The target was an outer membrane beta-barrel protein from Vibrio agarivorans.

Target sequence: MRKSLALALLLIPSLANASIRFEYGLSSFNGTDGASSITQQETEYSDGYSVGIGYELNRVVGFYLSKTGGNKFSFREGGSAHYLEHRNDVSTTFIGTDIGYTFGQEVTFKPYVALGYNRMKESLHITEVELDEVISASSVTAKESSFFYGVGARVAYKFVSIDVSLLQPAKSTSIWGSDDKTISKLAFGVRF

Starting minibinder sequence: SNLEIEVTITGPPEIAVSLDEDGNLTIKLPRGEEVEFKVEPGEKVEVKVTDEDGNSETKKYIVN

Structure prediction before any mutation:
């Protein structure tokens, strides 16, 4: 009885803080593909974007749907007159919850853990060029869904917020045989 | 979870797909390029190959 009443009392003031937010920001894809035995060069993914919608049910539990993308790399294999150009790009869609505790009133700070599901899409485009002409092209697109987990924090004041997070898919696509891939986000939001 | 792979090719459609007992899926593309994926036991893999005319064929693989 008292434990159930205590839980109910904790939930009542939380409903007064429900809000929806829209987020836009930057993403980093923290993974390295192994160096090709041919190129001897490792490449890093470029920074990309993040967009999303969040719903803060109360000061503890929030939900969100977001997408990161625009994380790319490219390299060439061959000589100047005849080569293969490889272009790789990655995007990831997340649906999840952020569970933490919101400190403060006018300016709020919510450190949180994140859990949910993601779908990662990795695309490789290979273009064969001879004497400045494209003579063949192929693409491989791989998609995989998995559980994800992560940590982050959100600072909010009135209708604006700033969110940082580090998200780890449990599985990732790996066109080049690379290992774990982690996504970092810095997102600005407006909330209502 | 499922791994879905789509391969699109312009030119001669020579590809080979192999999956070994250790879960290493290899897709050999025209011109000798290889793409590798690690597949966990019980994971279903679907590979769809589309040529430049839009014709496609799908094969399914499972690691036991």
């Amino acid at each position: 009885m008292r434990k159930s009443l205590a839980l109910a009392l904790l939930l009542i003031p939380s409903l007064a803080n429900a809000s929806i937010r829209f987020e836009y920001g930057l993403s980093s894809f923290n993974g390295t593909d192994g160096a090709s035995s041919i190129t001897q060069q490792e490449t890093e993914y470029s920074d990309g974007y993040s967009v999303g919608i969040g719903y803060e049910l109360n000061r503890v539990v929030g939900f969100y749907l977001s997408k990161t993308g625009g994380n790319k790399f490219s390299f060439r294999e061959g000589g100047s007159a005849h080569y293969l150009e490889h272009r790789n790009d990655v995007s990831t869609t997340f649906i999840g919850t952020d569970i933490g505790y919101t400190f403060g009133q006018e300016v709020t700070f919510k450190p949180y853990v994140a859990l949910g599901y993601n779908r990662m899409k990795e695309s490789l485009h290979i273009t064969e060029v001879e004497l400045d002409e494209v003579i063949s092209a192929s693409s491989v697109t791989a998609k995989e869904s998995s559980f994800f987990y992560g940590v982050g924090a959100r600072v909010a004041y009135k209708f604006v917020s700033i969110d940082v997070s580090l998200l780890q898919p449990a599985k990732s696509t790996s066109i080049w045989g690379s290992d774990d891939k982690t996504i970092s986000k810095l997102a600005f939001g407006v909330r209502f | 979870s499922n791994l879905e792979i789509e391969v699109t090719i312009t030119g001669p459609p020579e590809i080979a797909v192999s999956l070994d007992e250790d879960g290493n899926l290899t897709i050999k593309l025209p011109r000798g390029e290889e793409v590798e994926f690690k597949v966990e036991p019980g994971e279903k893999v679907e590979v769809k190959v589309t040529d430049e005319d839009g014709n496609s064929e799908t094969k399914k693989y499972i690691v036991n």

All structures and binding outcomes described here were computed predictions, not measurements.

## Mutant 1: positions 9 and 33

The binder variant Ile9→Leu/Glu33→Val was predicted to perform far worse than the starting design. Ile9 had only grazed the target, whereas Glu33 had rested against target Leu84, His86 and Ile126 and hydrogen-bonded to His86. Valine cannot form that bond, but the mutant could not be placed reliably, and neither swap could be blamed alone.

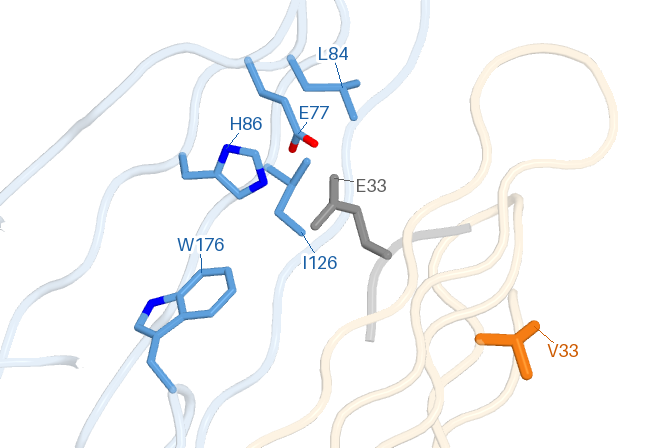
Glu33→Val overlaid on the earlier pose, with the old side chain gray, the new one orange and target residues, including Leu84, His86 and Ile126, blue. Throughout, dashed lines are the polar contacts of just the one model drawn; the text goes by what most predictions agree on, which may be fewer bonds.

## Mutant 2: positions 10 and 36

Modelled binding of Thr10→Glu/Glu36→Lys paralleled that of the starting design, which remained the running best. The two positions kept their backbone pairing with target Ala137 and Ile175, respectively. Such bonds need no particular side chain, which may explain why even a charge reversal was tolerated.

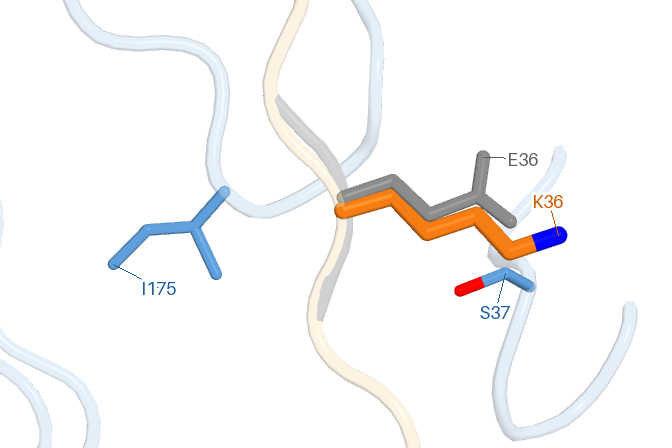
Glu36→Lys beside target Ser37 and Ile175.

## Mutant 3: positions 4 and 43

The predicted grip of Glu4→Asp/Glu43→Pro was far looser, and no dependable pose emerged. Glu4, in the binder's first strand, had formed a salt bridge with target Arg119. The shorter aspartate may have fallen out of reach, or proline may have distorted the loop at position 43.

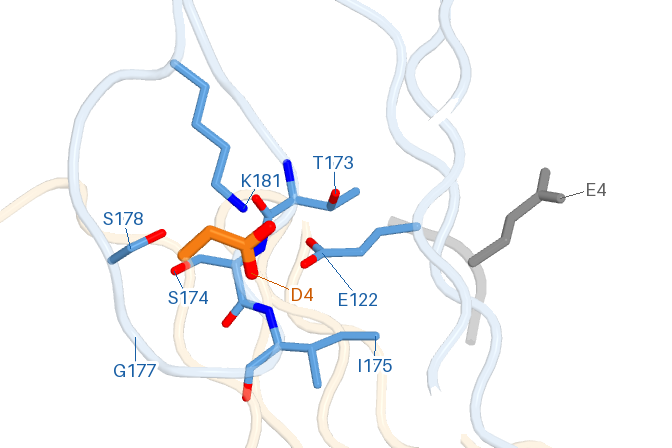
Glu4→Asp overlaid on the earlier pose, with target Glu122, Thr173, Ile175 and Lys181.

## Mutant 4: position 13

Pro13→Gly was computed to favor binding and became the running best. Neither loop residue touched the target steadily, and binder Thr10 lost one hydrogen bond to target Ala137, so the contacts did not explain the gain. Glycine may have relaxed the loop.

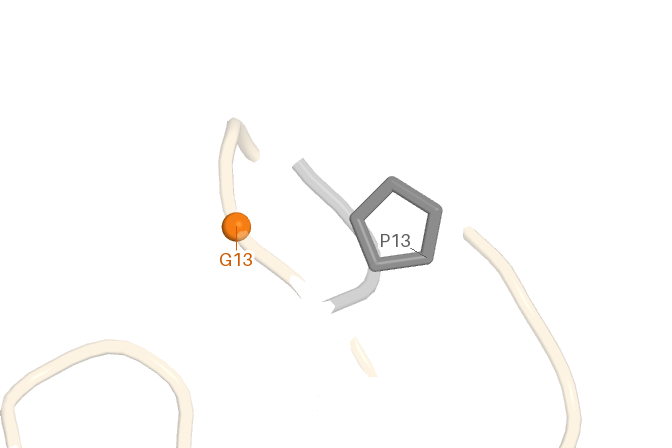
Pro13→Gly, with the old binder overlaid on the new pose and no target residue near enough to draw.

## Mutant 5: position 36

Glu36→Phe was predicted to perform on par with the running best and was not retained. In the binder's fourth strand, a backbone bond to target Ile175 gave way to glancing contact with Ile175, Trp176 and Gly177. The ring apparently found little to lie against.

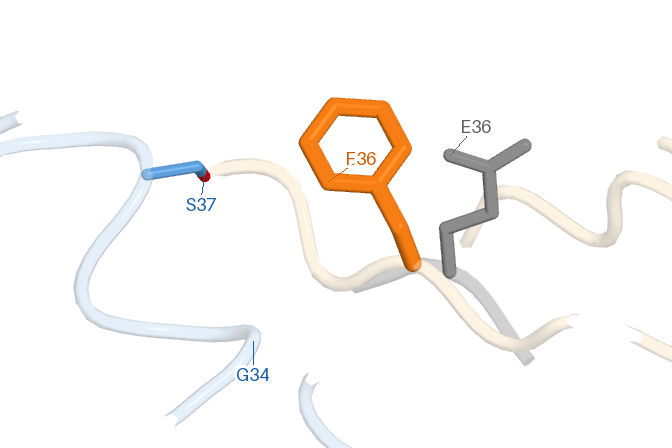
Glu36→Phe near target Gly34 and Ser37.

## Mutant 6: positions 11 and 44

Computed binding of Gly11→Glu/Lys44→Pro roughly matched the running best, which stayed in place. Glu11 gained a hydrogen bond to target Ser136 but approached the like-charged target Glu128, and these effects may have cancelled. Position 44 made no lasting contact in either form.

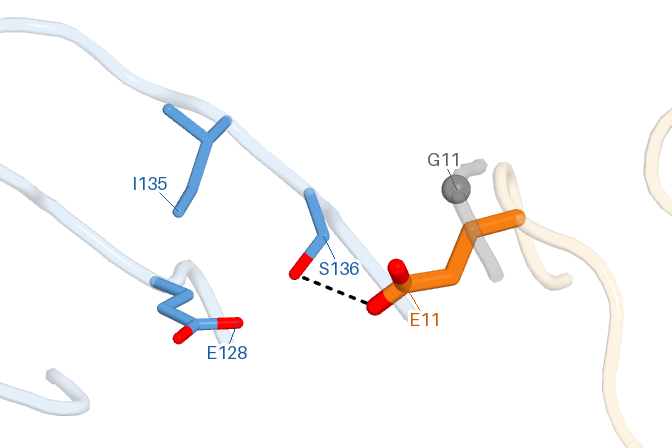
Gly11→Glu with target Glu128, Ile135 and Ser136.

## Mutant 7: positions 8 and 10

Thr8→Ser/Thr10→Asp had a much looser predicted grip and no trustworthy placement. The threonines had paired through their backbones with target Ser139 and Ala137. Beta-branched residues favor extended chain, so removing both may have destabilized this pairing.

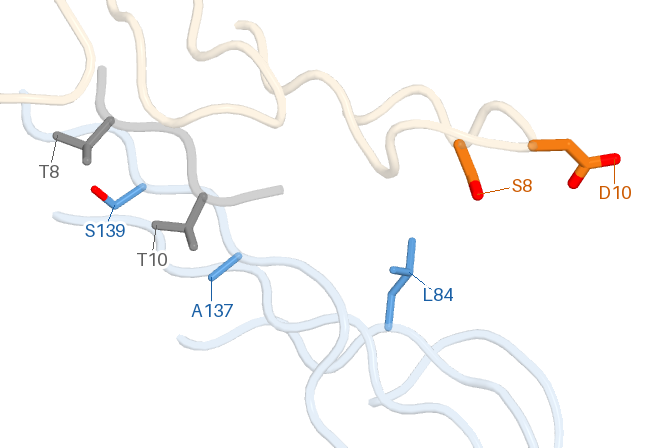
Thr8→Ser/Thr10→Asp overlaid on the earlier pose, with target Leu84, Ala137 and Ser139.

## Mutant 8: positions 5 and 33

Ile5→Leu/Glu33→Asp was predicted to be strongly unfavorable for binding, leaving the pose uncertain. Ile5 had only brushed the target, while Glu33 had lain against target His86 and Ile126. Either leucine's weaker strand preference or aspartate's shorter reach could have been responsible.

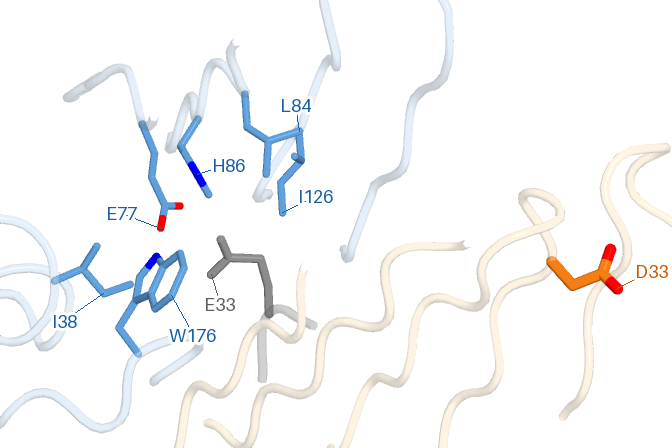
Glu33→Asp overlaid on the earlier pose, with target Glu77, Leu84, His86 and Ile126.

## Mutant 9: positions 6, 11, 21 and 43

Glu6→Asp/Gly11→Gln/Glu21→Lys/Glu43→Gln was predicted to perform better than the running best, and all four swaps were carried forward. Gln11 settled against target Ser136 and hydrogen-bonded to target Ser138, without the charge that Glu11 had brought. Gln43 replaced a like-charge encounter with target Glu144 by a hydrogen bond. Asp6 kept the backbone bond to target Thr141, and position 21 had no steady contact. The two loop glutamines were thus plausible contributors, although neither was tested alone.

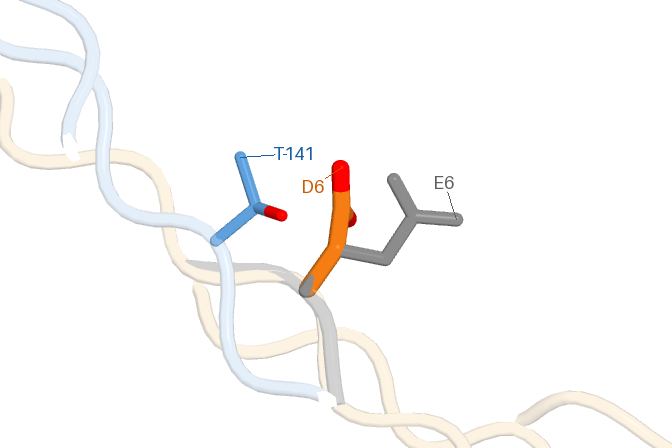
Glu6→Asp opposite target Thr141.

## Mutant 10: positions 2, 11, 31 and 33

Modelled binding of Asn2→Glu/Gln11→Gly/Arg31→Pro/Glu33→Tyr fell far short of the running best, with no reliable pose. The swaps removed the side chains that bonded to target Ser138 and Glu128, those of Gln11 and Arg31, and introduced a bulky ring at position 33. Their effects could not be separated.

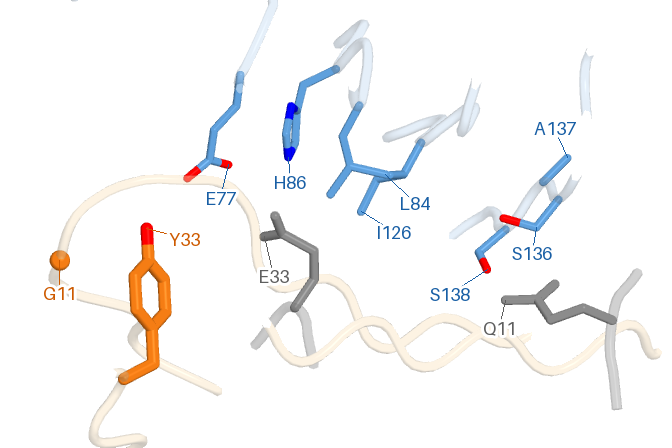
Gln11→Gly/Glu33→Tyr overlaid on the earlier pose, with target Leu84, His86, Ser136 and Ser138.

## Mutant 11: positions 2, 10, 11 and 14

The expected grip of Asn2→Asp/Thr10→Asp/Gln11→Gly/Glu14→Lys was far looser, and its placement was unresolved. Thr10 and Gln11 had held target Ser136, Ala137 and Ser138, whereas Asn2 and Glu14 had made little or no contact. Suspicion therefore fell on positions 10 and 11, though without proof.

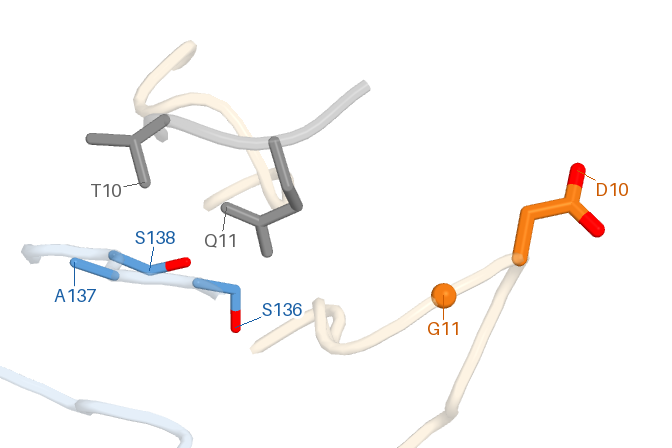
Thr10→Asp/Gln11→Gly overlaid on the earlier pose, with target Ser136, Ala137 and Ser138.

## Mutant 12: positions 29 and 31

Leu29→Arg/Arg31→Asn was computed to be highly unfavorable for binding. In the binder's third strand, Leu29 had covered target Val140, but arginine lay against target Ile126 instead. Asn31 lost the salt bridge to target Glu128 and scarcely reached the surface. A charge among hydrophobic residues and a poorly filled loop site may both have contributed.

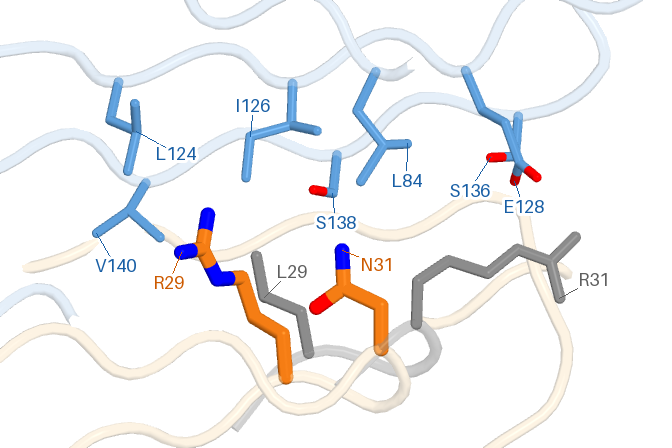
Leu29→Arg/Arg31→Asn with target Leu84, Ile126, Glu128 and Val140.

## Mutant 13: position 7

Val7→Leu was predicted to perform far worse than the running best. Leucine still met target Val140, and small hydrogen-bond changes elsewhere did not account for the loss. This first-strand site may require valine's compact, beta-branched shape.

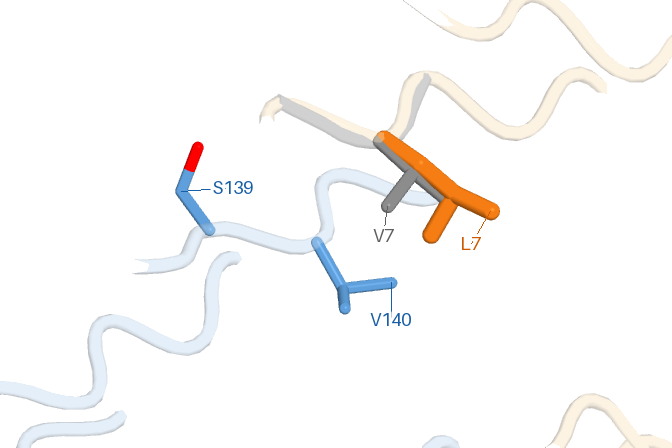
Val7→Leu beside target Ser139 and Val140.

## Mutant 14: positions 15 and 31

In modelled binding, Ile15→Val/Arg31→Gln outperformed the running best and replaced it. Gln31 gave up the salt bridge but nestled against target Leu84, Ile126 and Glu128 and hydrogen-bonded to target Ser136 and Ser138. This broader fit probably helped, although an indirect effect of Val15, which had no steady target contact, remained possible.

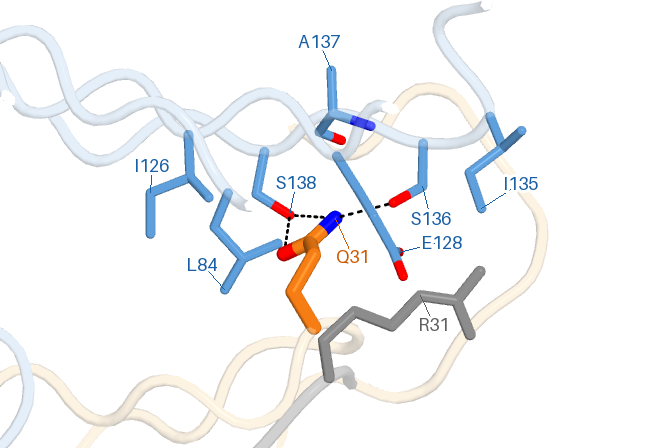
Arg31→Gln among target Leu84, Ile126, Glu128, Ser136 and Ser138.

## Mutant 15: positions 31 and 36

The predicted grip of Gln31→Val/Glu36→Tyr was tighter than before, and both swaps were kept. Val31 retained contact with target Leu84, Ile126 and Glu128 without glutamine's hydrogen bonds, suggesting that nonpolar packing sufficed there. Tyr36 restored the backbone bond to target Ile175, and binder Val35 gained contact with target Val140. The credit could not be divided between the swaps.

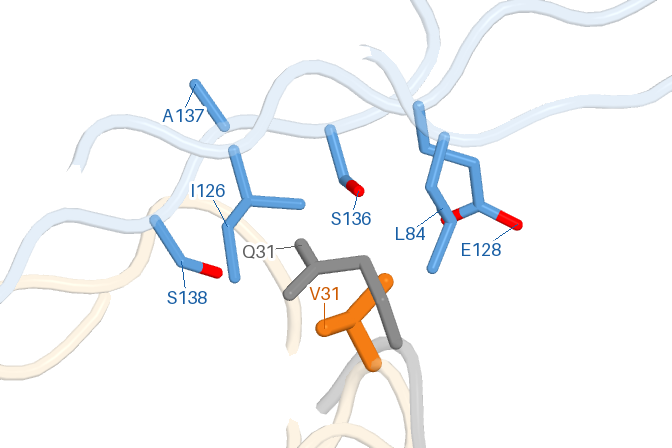
Gln31→Val against target Leu84, Ile126 and Glu128.

## Mutant 16: positions 6 and 34

Asp6→Glu/Glu34→Ala was predicted to be neutral for binding and was not adopted. Position 6 again kept its backbone bond to target Thr141. Ala34 gained a backbone hydrogen bond to target Ser37, and binder Tyr36 one to target Gly177, perhaps offset by binder Glu33 losing contact with target Ile126.

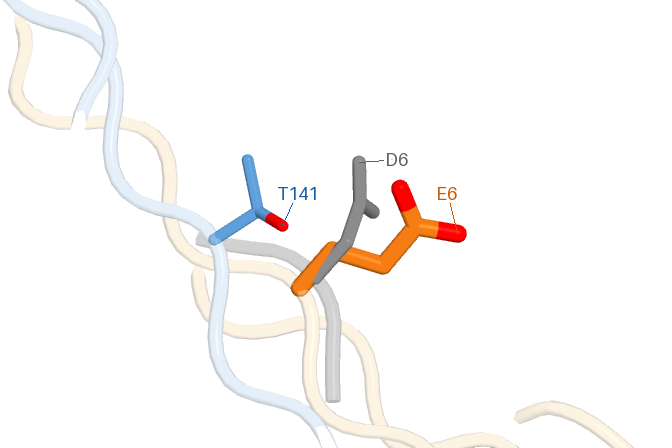
Asp6→Glu opposite target Thr141.

## The resulting design

Mutant 15 was the overall best, with far better predicted binding than the start and a confidently modelled interface. It carried Glu6→Asp/Gly11→Gln/Pro13→Gly/Ile15→Val/Glu21→Lys/Arg31→Val/Glu36→Tyr/Glu43→Gln.

Final sequence: SNLEIDVTITQPGEVAVSLDKDGNLTIKLPVGEEVYFKVEPGQKVEVKVTDEDGNSETKKYIVN

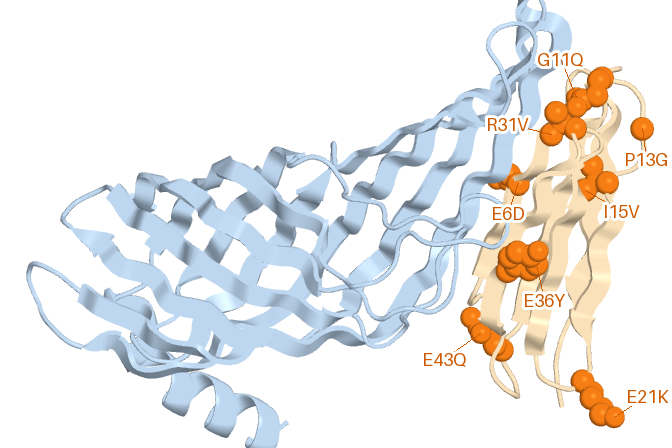
The final complex, with the target pale blue, the binder pale orange and side chains that differ from the start as orange spheres.

The predictions favored a binder that paired backbone to backbone with a target strand, joining binder positions 4, 6, 8 and 10 to target Lys143, Thr141, Ser139 and Ala137. The best design kept threonines at 8 and 10 and the salt bridge from Glu4 to target Arg119, while position 6 accepted either acid. Hydrophobic side chains lay alongside: binder Val7, Leu29 and Val35 on target Val140, binder Phe37 on target Ala142 and Ile175, and binder Val31 on target Leu84 and Ile126.

In its loops, the favored binder had glycine at 13 and uncharged hydrogen-bonding residues at 11 and 43, where glutamate had met target acids. Position 36 tolerated varied side chains. The predictions argued directly against leucine at 7 and, from combined swaps only, against arginine at 29, aspartate at 4 or 10, and replacing Glu33, despite its closeness to target Glu77.